Nanobody variants against a UBP-type domain

Our target is a UBP-type domain-containing protein from the Terrabacteria group, or possibly one domain of it. The site combines strands bearing aromatic side chains with loops rich in charged residues.

Here is the target: MTVRTDPHLALVRPVTPRAPGCEECLATRSPWVHLRLCLTCGHVGCCDSSPNRHARRHAAADGHPIVASLEPGEDWRWCFVHEAFV

And here is our starting nanobody: QGQLVESGGGLVQPGGSLRLSCADAGDISSYLMMAWYRQAPGKERELVAKIFDNGDIAYADFVKGRFTISRDNAKSTLYLQMNSLKPEDTAMYYCARWKGPTAPDSYWGQGTRVTVSA

Backbone model:
């Protein structure tokens, strides 16, 4: 359930995860801590606690600012432009 | 780096009330989201309630108005007031907190047990 308005929610689409882990980290055999799902295209990237923070980088590079957590029990979304939960 | 200490659990009869507390040794005003989760034996951990820095709140559907989440920044404490308790509310209850789209700050704590039995 959305608890606050963010104009970037208009970019959210029905997506499925494109990879079983952070796409960029898998390609380079780099570690991640937690995973995020891009809700525009299904990119899977590593979280801001990870060395590489690929989810944030993807959001900036592709203009896809809305992610969901892929961790069990976490049901939040985040907007990287507004730096807020949405 | 604060440690989370959950407390306030106990044994109650159906229809009873409990207030859970989650004390943080540090300042909680910087957290953007805080939440209560629960886990019953043999089940997956599930969200109970979350509260955002702007005061917005969300509850799981099963709460149905019976629980109230709140936070007191001066006391560095998150609360869960649980009323009209049912046997299906029996679980370990945990708190968690986030400063951003990071992992939760350190750990889930040891939890506090709530048992609701006739």
């Amino acid at each position: 359930m959305t608890v606050r308005t963010d104009p970037h929610l208009a970019l959210v689409r029905p997506v499925t995860p494109r990879a079983p882990g952070c796409e960029e980290c898998l390609a380079t055999r780099s570690p991640w801590v937690h995973l995020r799902l891009c809700l525009t295209c299904g990119h899977v990237g590593c979280c801001d606690s990870s060395p590489n923070r690929h989810a944030r980088r993807h959001a900036a590079a592709d203009g896809h600012p809305i992610v969901a957590s892929l961790e069990p029990g976490e049901d939040w979304r985040w907007c990287f432009v507004h730096e807020a939960f949405v | 780096q604060g440690q989370l200490v959950e407390s306030g659990g106990g044994l109650v009869q159906p229809g009873g009330s409990l207030r859970l507390s989650c004390a943080d040794a540090g300042d909680i005003s910087s957290y953007l989201m805080m939440a209560w989760y629960r886990q019953a034996p043999g089940k997956e951990r599930e969200l109970v309630a979350k509260i955002f820095d702007n005061g917005d709140i969300a509850y799981a559907d099963f709460v149905k108005g019976r629980f109230t989440i709140s936070r007191d920044n001066a006391k560095s404490t998150l609360y869960l007031q649980m009323n009209s308790l049912k046997p299906e509310d029996t679980a370990m209850y945990y708190c968690a907190r986030w400063k951003g789209p990071t992992a939760p700050d350190s750990y889930w704590g040891q939890g506090t047990r709530v048992t609701v039995s006739a």

Every structure and every effect on binding here is predicted by computer, not measured. Numbering runs sequentially along each chain, following no antibody scheme. Each variant is made from, and compared with, the best design so far, our baseline.

1. We begin in the binder's CDR1, changing leucine 32 to phenylalanine. The leucine rests against target Trp78 and Phe85. Predicted affinity falls sharply, and no reliable pose emerges. A rigid ring may fit poorly against these aromatics.

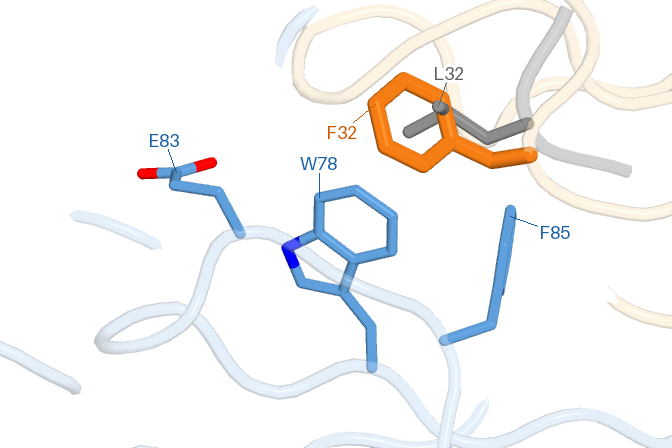
Leucine 32 to phenylalanine beside target Trp78 and Phe85, with the old side chain gray, the new orange and target residues blue. Throughout, dashed lines are the polar contacts of just the one model drawn; only those that persist from model to model count as bonds in the text.

2. Next come lysine 50 to arginine in CDR2 and proline 101 to alanine in CDR3. The lysine forms a salt bridge with target Asp75; the proline touches target Asp48, Trp76 and Trp78, and its backbone hydrogen-bonds to Arg36. Predicted binding is much weaker. The pose is uncertain, and we cannot separate the two effects.

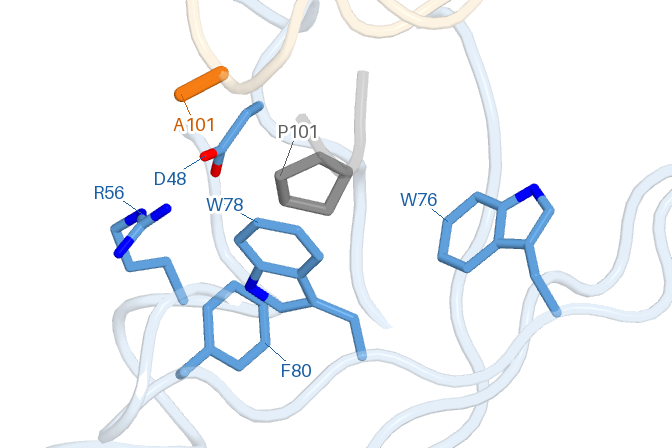
Proline 101 to alanine, overlaid on the baseline near target Asp48 and Trp78.

3. Now we pair leucine 32 to arginine with proline 101 to serine. Both original residues touch target Trp78. This is predicted to diminish binding greatly. Placement is unreliable, perhaps because nonpolar contact around that tryptophan is lost.

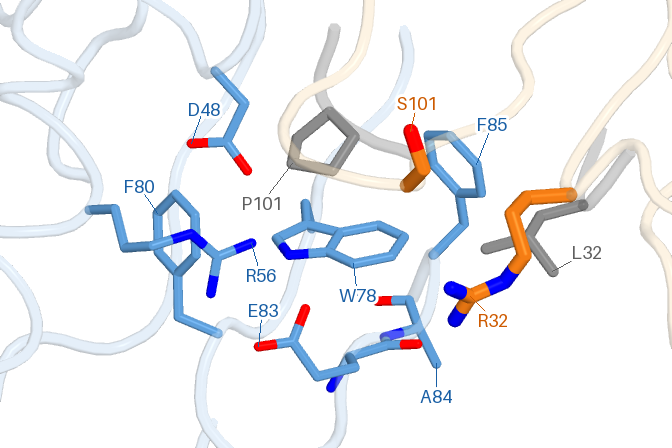
Leucine 32 to arginine and proline 101 to serine, overlaid near target Trp78 and Phe85.

4. In CDR3, we change glycine 100 to leucine. The glycine only grazes target Trp78 and Phe85. Predicted affinity falls steeply, with no dependable pose. The loop may need glycine's flexibility, or lack room for a side chain.

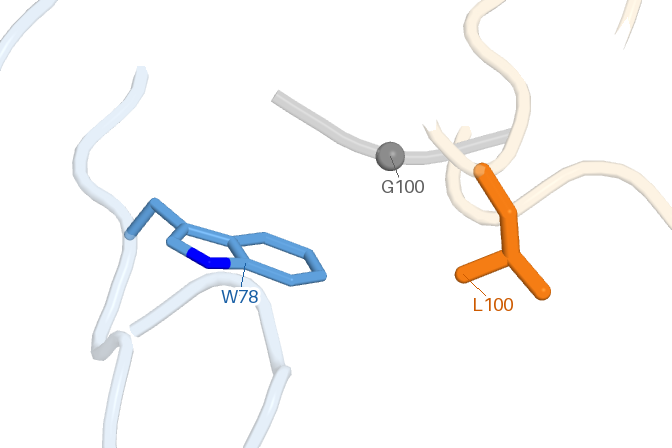
Glycine 100 to leucine, superimposed beside target Trp78.

5. Here is proline 101 to alanine alone, removing the ring that meets target Asp48, Trp76 and Trp78. Predicted binding is far weaker, and the arrangement is unclear. Alanine probably fills too little of this space.

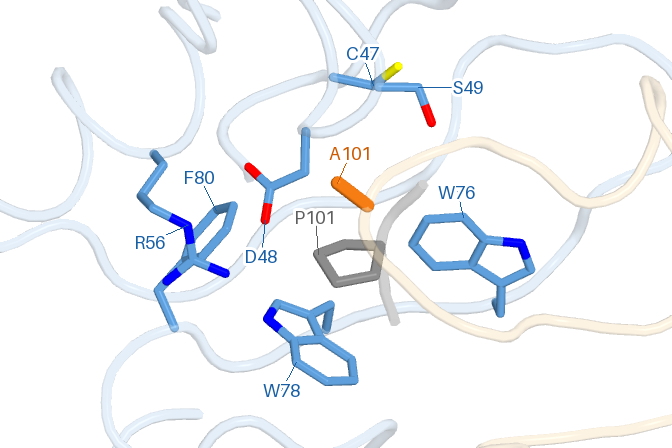
Proline 101 to alanine, overlaid near target Asp48, Trp76 and Trp78.

6. At that same spot among the target's tryptophans, we change proline 101 to tryptophan. Predicted affinity falls a long way. We get no trustworthy contacts, but the indole may be too bulky.

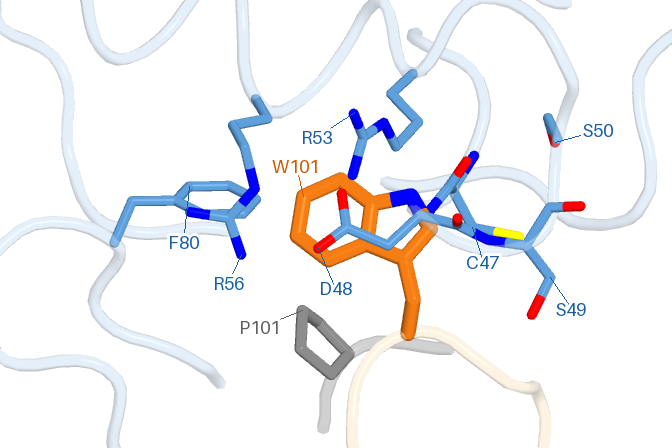
Proline 101 to tryptophan, superimposed near target Asp48, Ser49 and Phe80.

7. Back in CDR1, we change methionine 33 to tryptophan. The methionine lies against target Trp76 and Phe85. The result is much weaker predicted binding, without a settled pose. A slender, flexible chain plausibly fits these rings better.

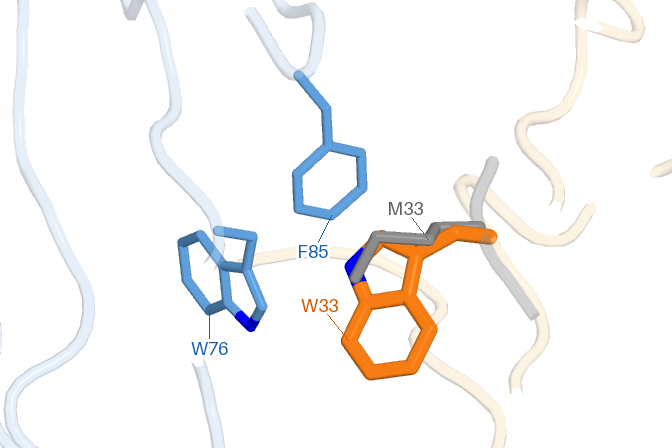
Methionine 33 to tryptophan, overlaid beside target Trp76 and Phe85.

8. Consider proline 101 to aspartate, where the proline contacts both Arg36 and Asp48 of the target. Predicted affinity falls, and the pose is doubtful. The new negative charge may be repelled by Asp48.

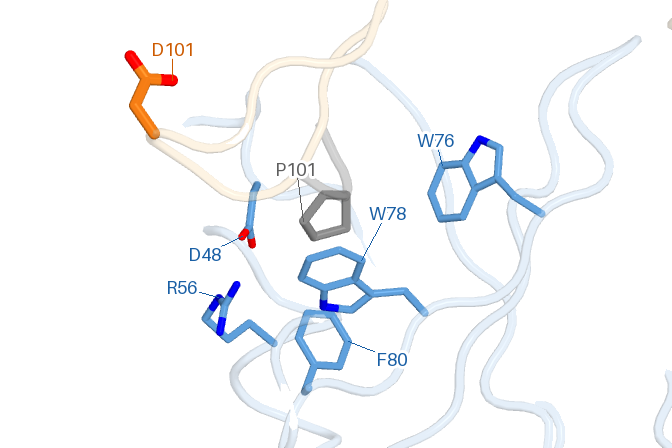
Proline 101 to aspartate, superimposed near target Asp48 and Arg56.

9. This variant combines phenylalanine 52 to leucine with proline 101 to alanine. The CDR2 phenylalanine touches target Val3 and Phe85, while the proline meets the target's tryptophans. Predicted binding is weaker. The loss is milder than with the alanine alone, but we have no reliable contacts to explain why.

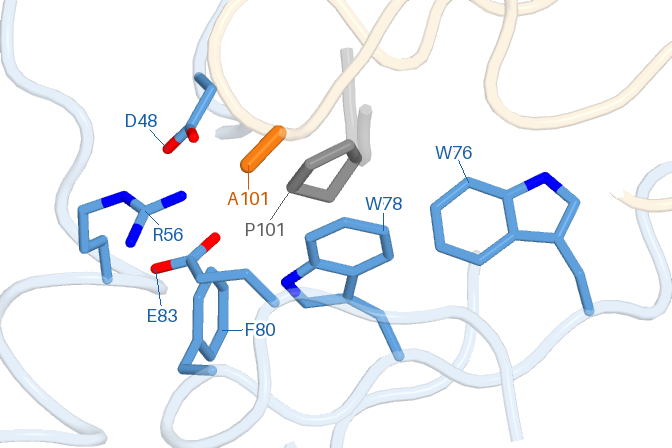
Proline 101 to alanine, overlaid near target Trp76, Trp78 and Phe80.

10. In CDR2, we change aspartate 56 to serine and isoleucine 57 to leucine. The aspartate leans on target Val3, which the isoleucine only brushes. Predicted affinity rises sharply, and both changes enter the baseline. Binder Ser56 and Asn54 now hydrogen-bond to the backbone of target Val3, and Asn54 rests against target Arg4. Binder Leu57 just reaches target Met1. A small, neutral hydroxyl may suit this backbone better than a carboxylate, though neither change is tested alone.

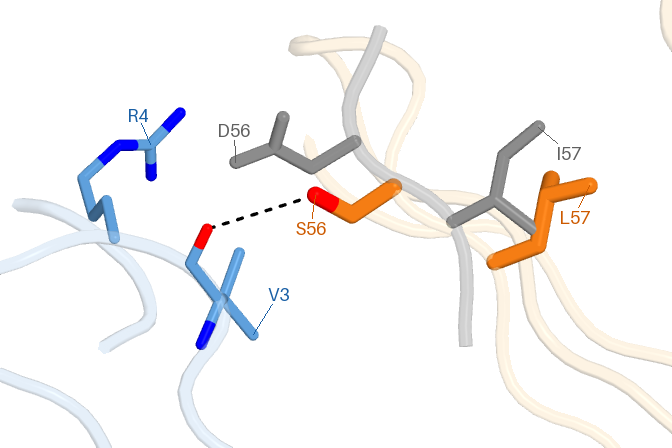
Aspartate 56 to serine and isoleucine 57 to leucine, with target Val3 and Arg4.

11. From there, we change alanine 103 to leucine in CDR3. The alanine touches target His34, and its backbone hydrogen-bonds to target Ser49. Predicted binding is far weaker. The leucine sits instead on target Trp76 and Trp78; binder Trp98 gains contact with Trp76, and binder Asp105 forms a salt bridge with target Arg36. But binder Pro101 loses its hydrogen bond to Arg36 and its packing against target Asp48 and Trp76. The larger side chain seems to rearrange the loop at a net cost.

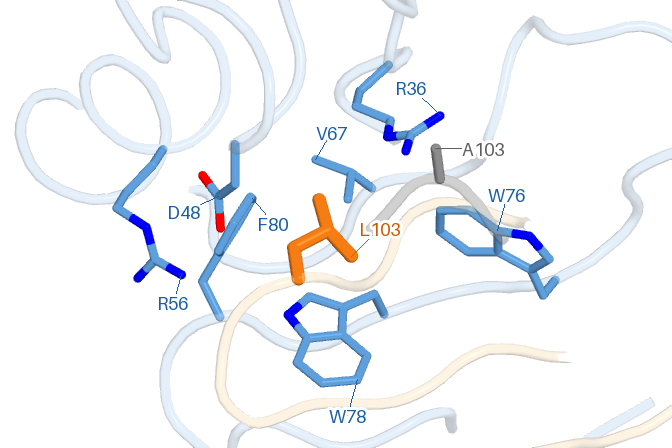
Alanine 103 to leucine near target Trp76 and Trp78, with the old binder overlaid on the new pose.

12. Next are proline 101 to serine and threonine 102 to valine. Both original residues touch target Asp48 and hydrogen-bond through their backbones to target Arg36. Together the changes are predicted to diminish binding severely, leaving no clear pose. Either could unsettle this stretch of CDR3.

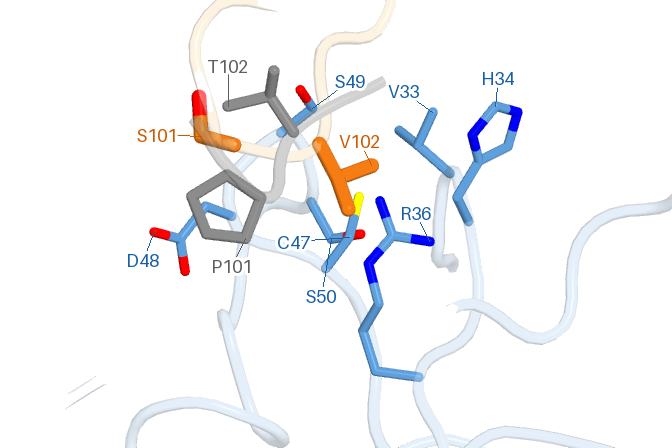
Proline 101 to serine and threonine 102 to valine, overlaid near target Arg36 and Asp48.

13. We turn to aspartate 53 to threonine, in CDR2. The aspartate makes a salt bridge with target Arg4. Predicted affinity falls heavily, and placement becomes uncertain. The likely cause is losing that charge pair.

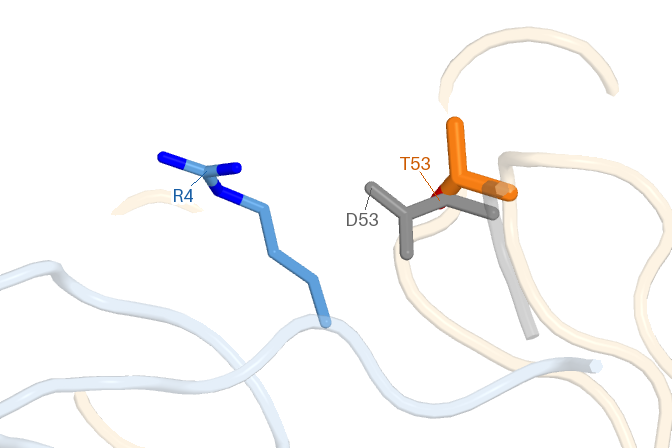
Aspartate 53 to threonine beside target Arg4.

14. Now take tryptophan 98 to arginine. This CDR3 tryptophan lies against target Glu74 and Phe85. Predicted binding is much weaker, with no convincing pose. Arginine could in principle pair with the glutamate, but apparently cannot replace the broad aromatic face.

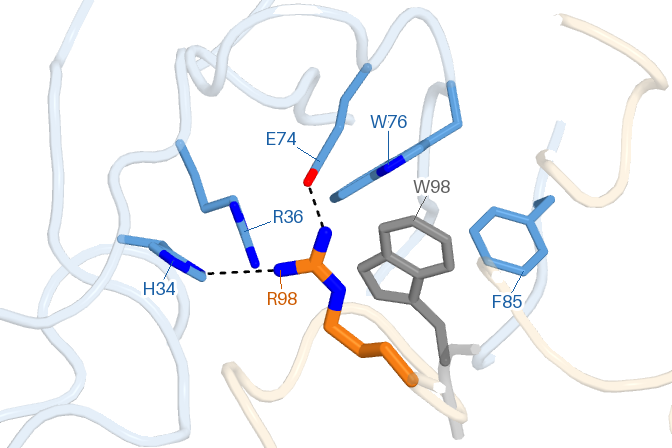
Tryptophan 98 to arginine near target Glu74, Trp76 and Phe85.

15. We change proline 101 to isoleucine. In this baseline, the proline touches target Phe80 as well as Asp48, Trp76 and Trp78. We see a large fall in predicted affinity, and the contacts are unresolved. Hydrophobicity alone seems insufficient, and the branched shape may fit badly.

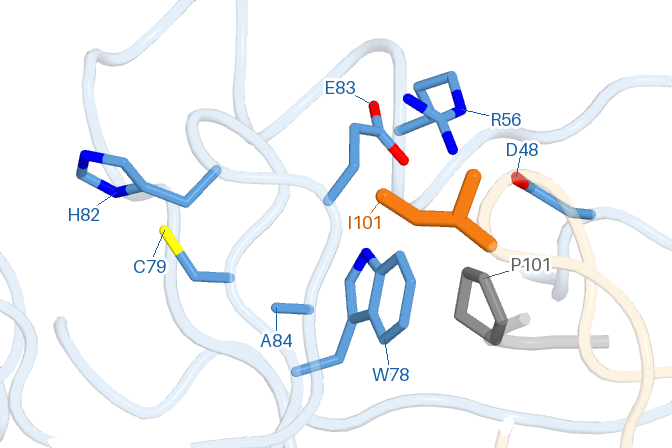
Proline 101 to isoleucine, superimposed near target Asp48 and Trp78.

16. Here we combine lysine 50 to methionine with tryptophan 98 to leucine. The lysine pairs with target Asp75; the tryptophan meets target Glu74 and Phe85. Predicted binding is far weaker, and the pose is unreliable. Lost charge, lost aromatic surface or both could be responsible.

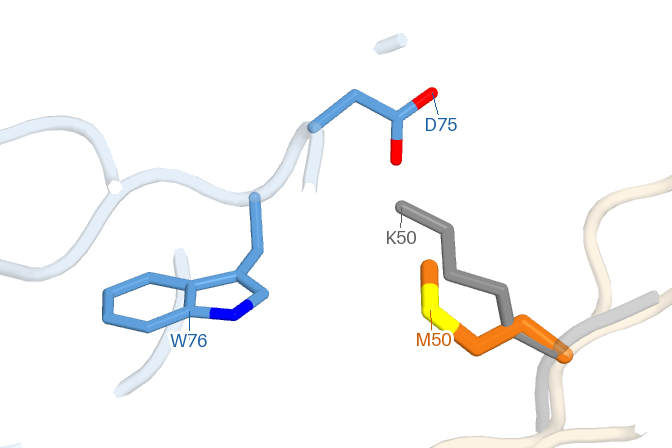
Lysine 50 to methionine, overlaid beside target Asp75 and Trp76.

17. This variant carries lysine 50 to valine and alanine 103 to tyrosine. The lysine bridges to target Asp75, while the alanine meets target His34 and Ser49. Predicted affinity falls steeply, without a credible pose. Valine cannot keep the salt bridge, and tyrosine may crowd the loop, but we cannot apportion the loss.

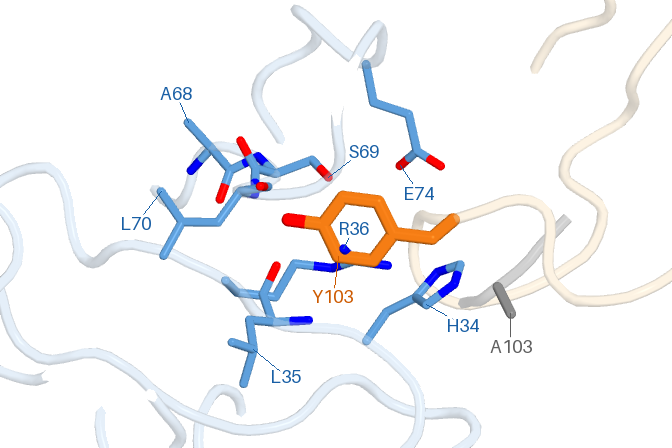
Alanine 103 to tyrosine, superimposed near target His34 and Arg36.

18. We change proline 101 to asparagine. The proline lies against target Asp48, Trp76, Trp78 and Phe80, its backbone bonded to target Arg36. This is predicted to boost binding, and the change joins the baseline. Binder Asn101 hydrogen-bonds to Arg36, makes a backbone-to-backbone hydrogen bond with Asp48, and nestles against both, along with Trp78 and Phe80. Binder Thr102 loses its packing against Asp48. A compact, neutral amide probably satisfies these polar neighbors while still filling the space.

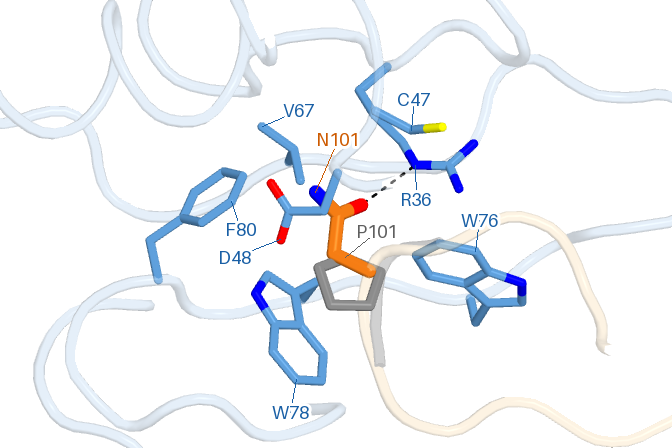
Proline 101 to asparagine among target Arg36, Asp48, Trp78 and Phe80.

Our best design therefore carries aspartate 56 to serine, isoleucine 57 to leucine and proline 101 to asparagine. Its predicted binding is much stronger than the starting nanobody's, and its interface is confidently modelled.

Here is its sequence: QGQLVESGGGLVQPGGSLRLSCADAGDISSYLMMAWYRQAPGKERELVAKIFDNGSLAYADFVKGRFTISRDNAKSTLYLQMNSLKPEDTAMYYCARWKGNTAPDSYWGQGTRVTVSA

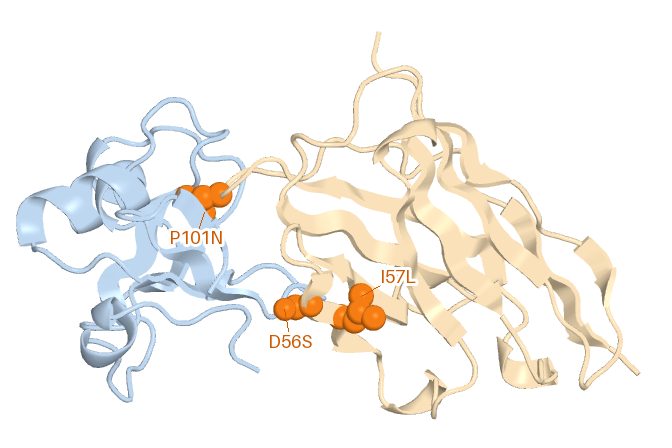
The whole final complex, with the target pale blue, the binder pale orange and the changed side chains as orange spheres.

So what does this target want? The predictions favor closely fitted hydrophobic side chains around its Trp76, Trp78 and Phe85, supplied by binder Leu32, Met33, Phe52 and Trp98. They favor complementary charges: binder Asp53 opposite target Arg4 and, less certainly because it never changes alone, binder Lys50 opposite target Asp75.

They also favor neutral hydrogen-bonding groups on the binder: asparagine at 101, facing target Arg36 and Asp48, and probably serine at 56, facing the backbone of target Val3. They argue against larger aromatics at binder positions 32 and 33, added bulk at 100 and 103, arginine at 98, and a tiny, bulky hydrophobic or acidic side chain at 101.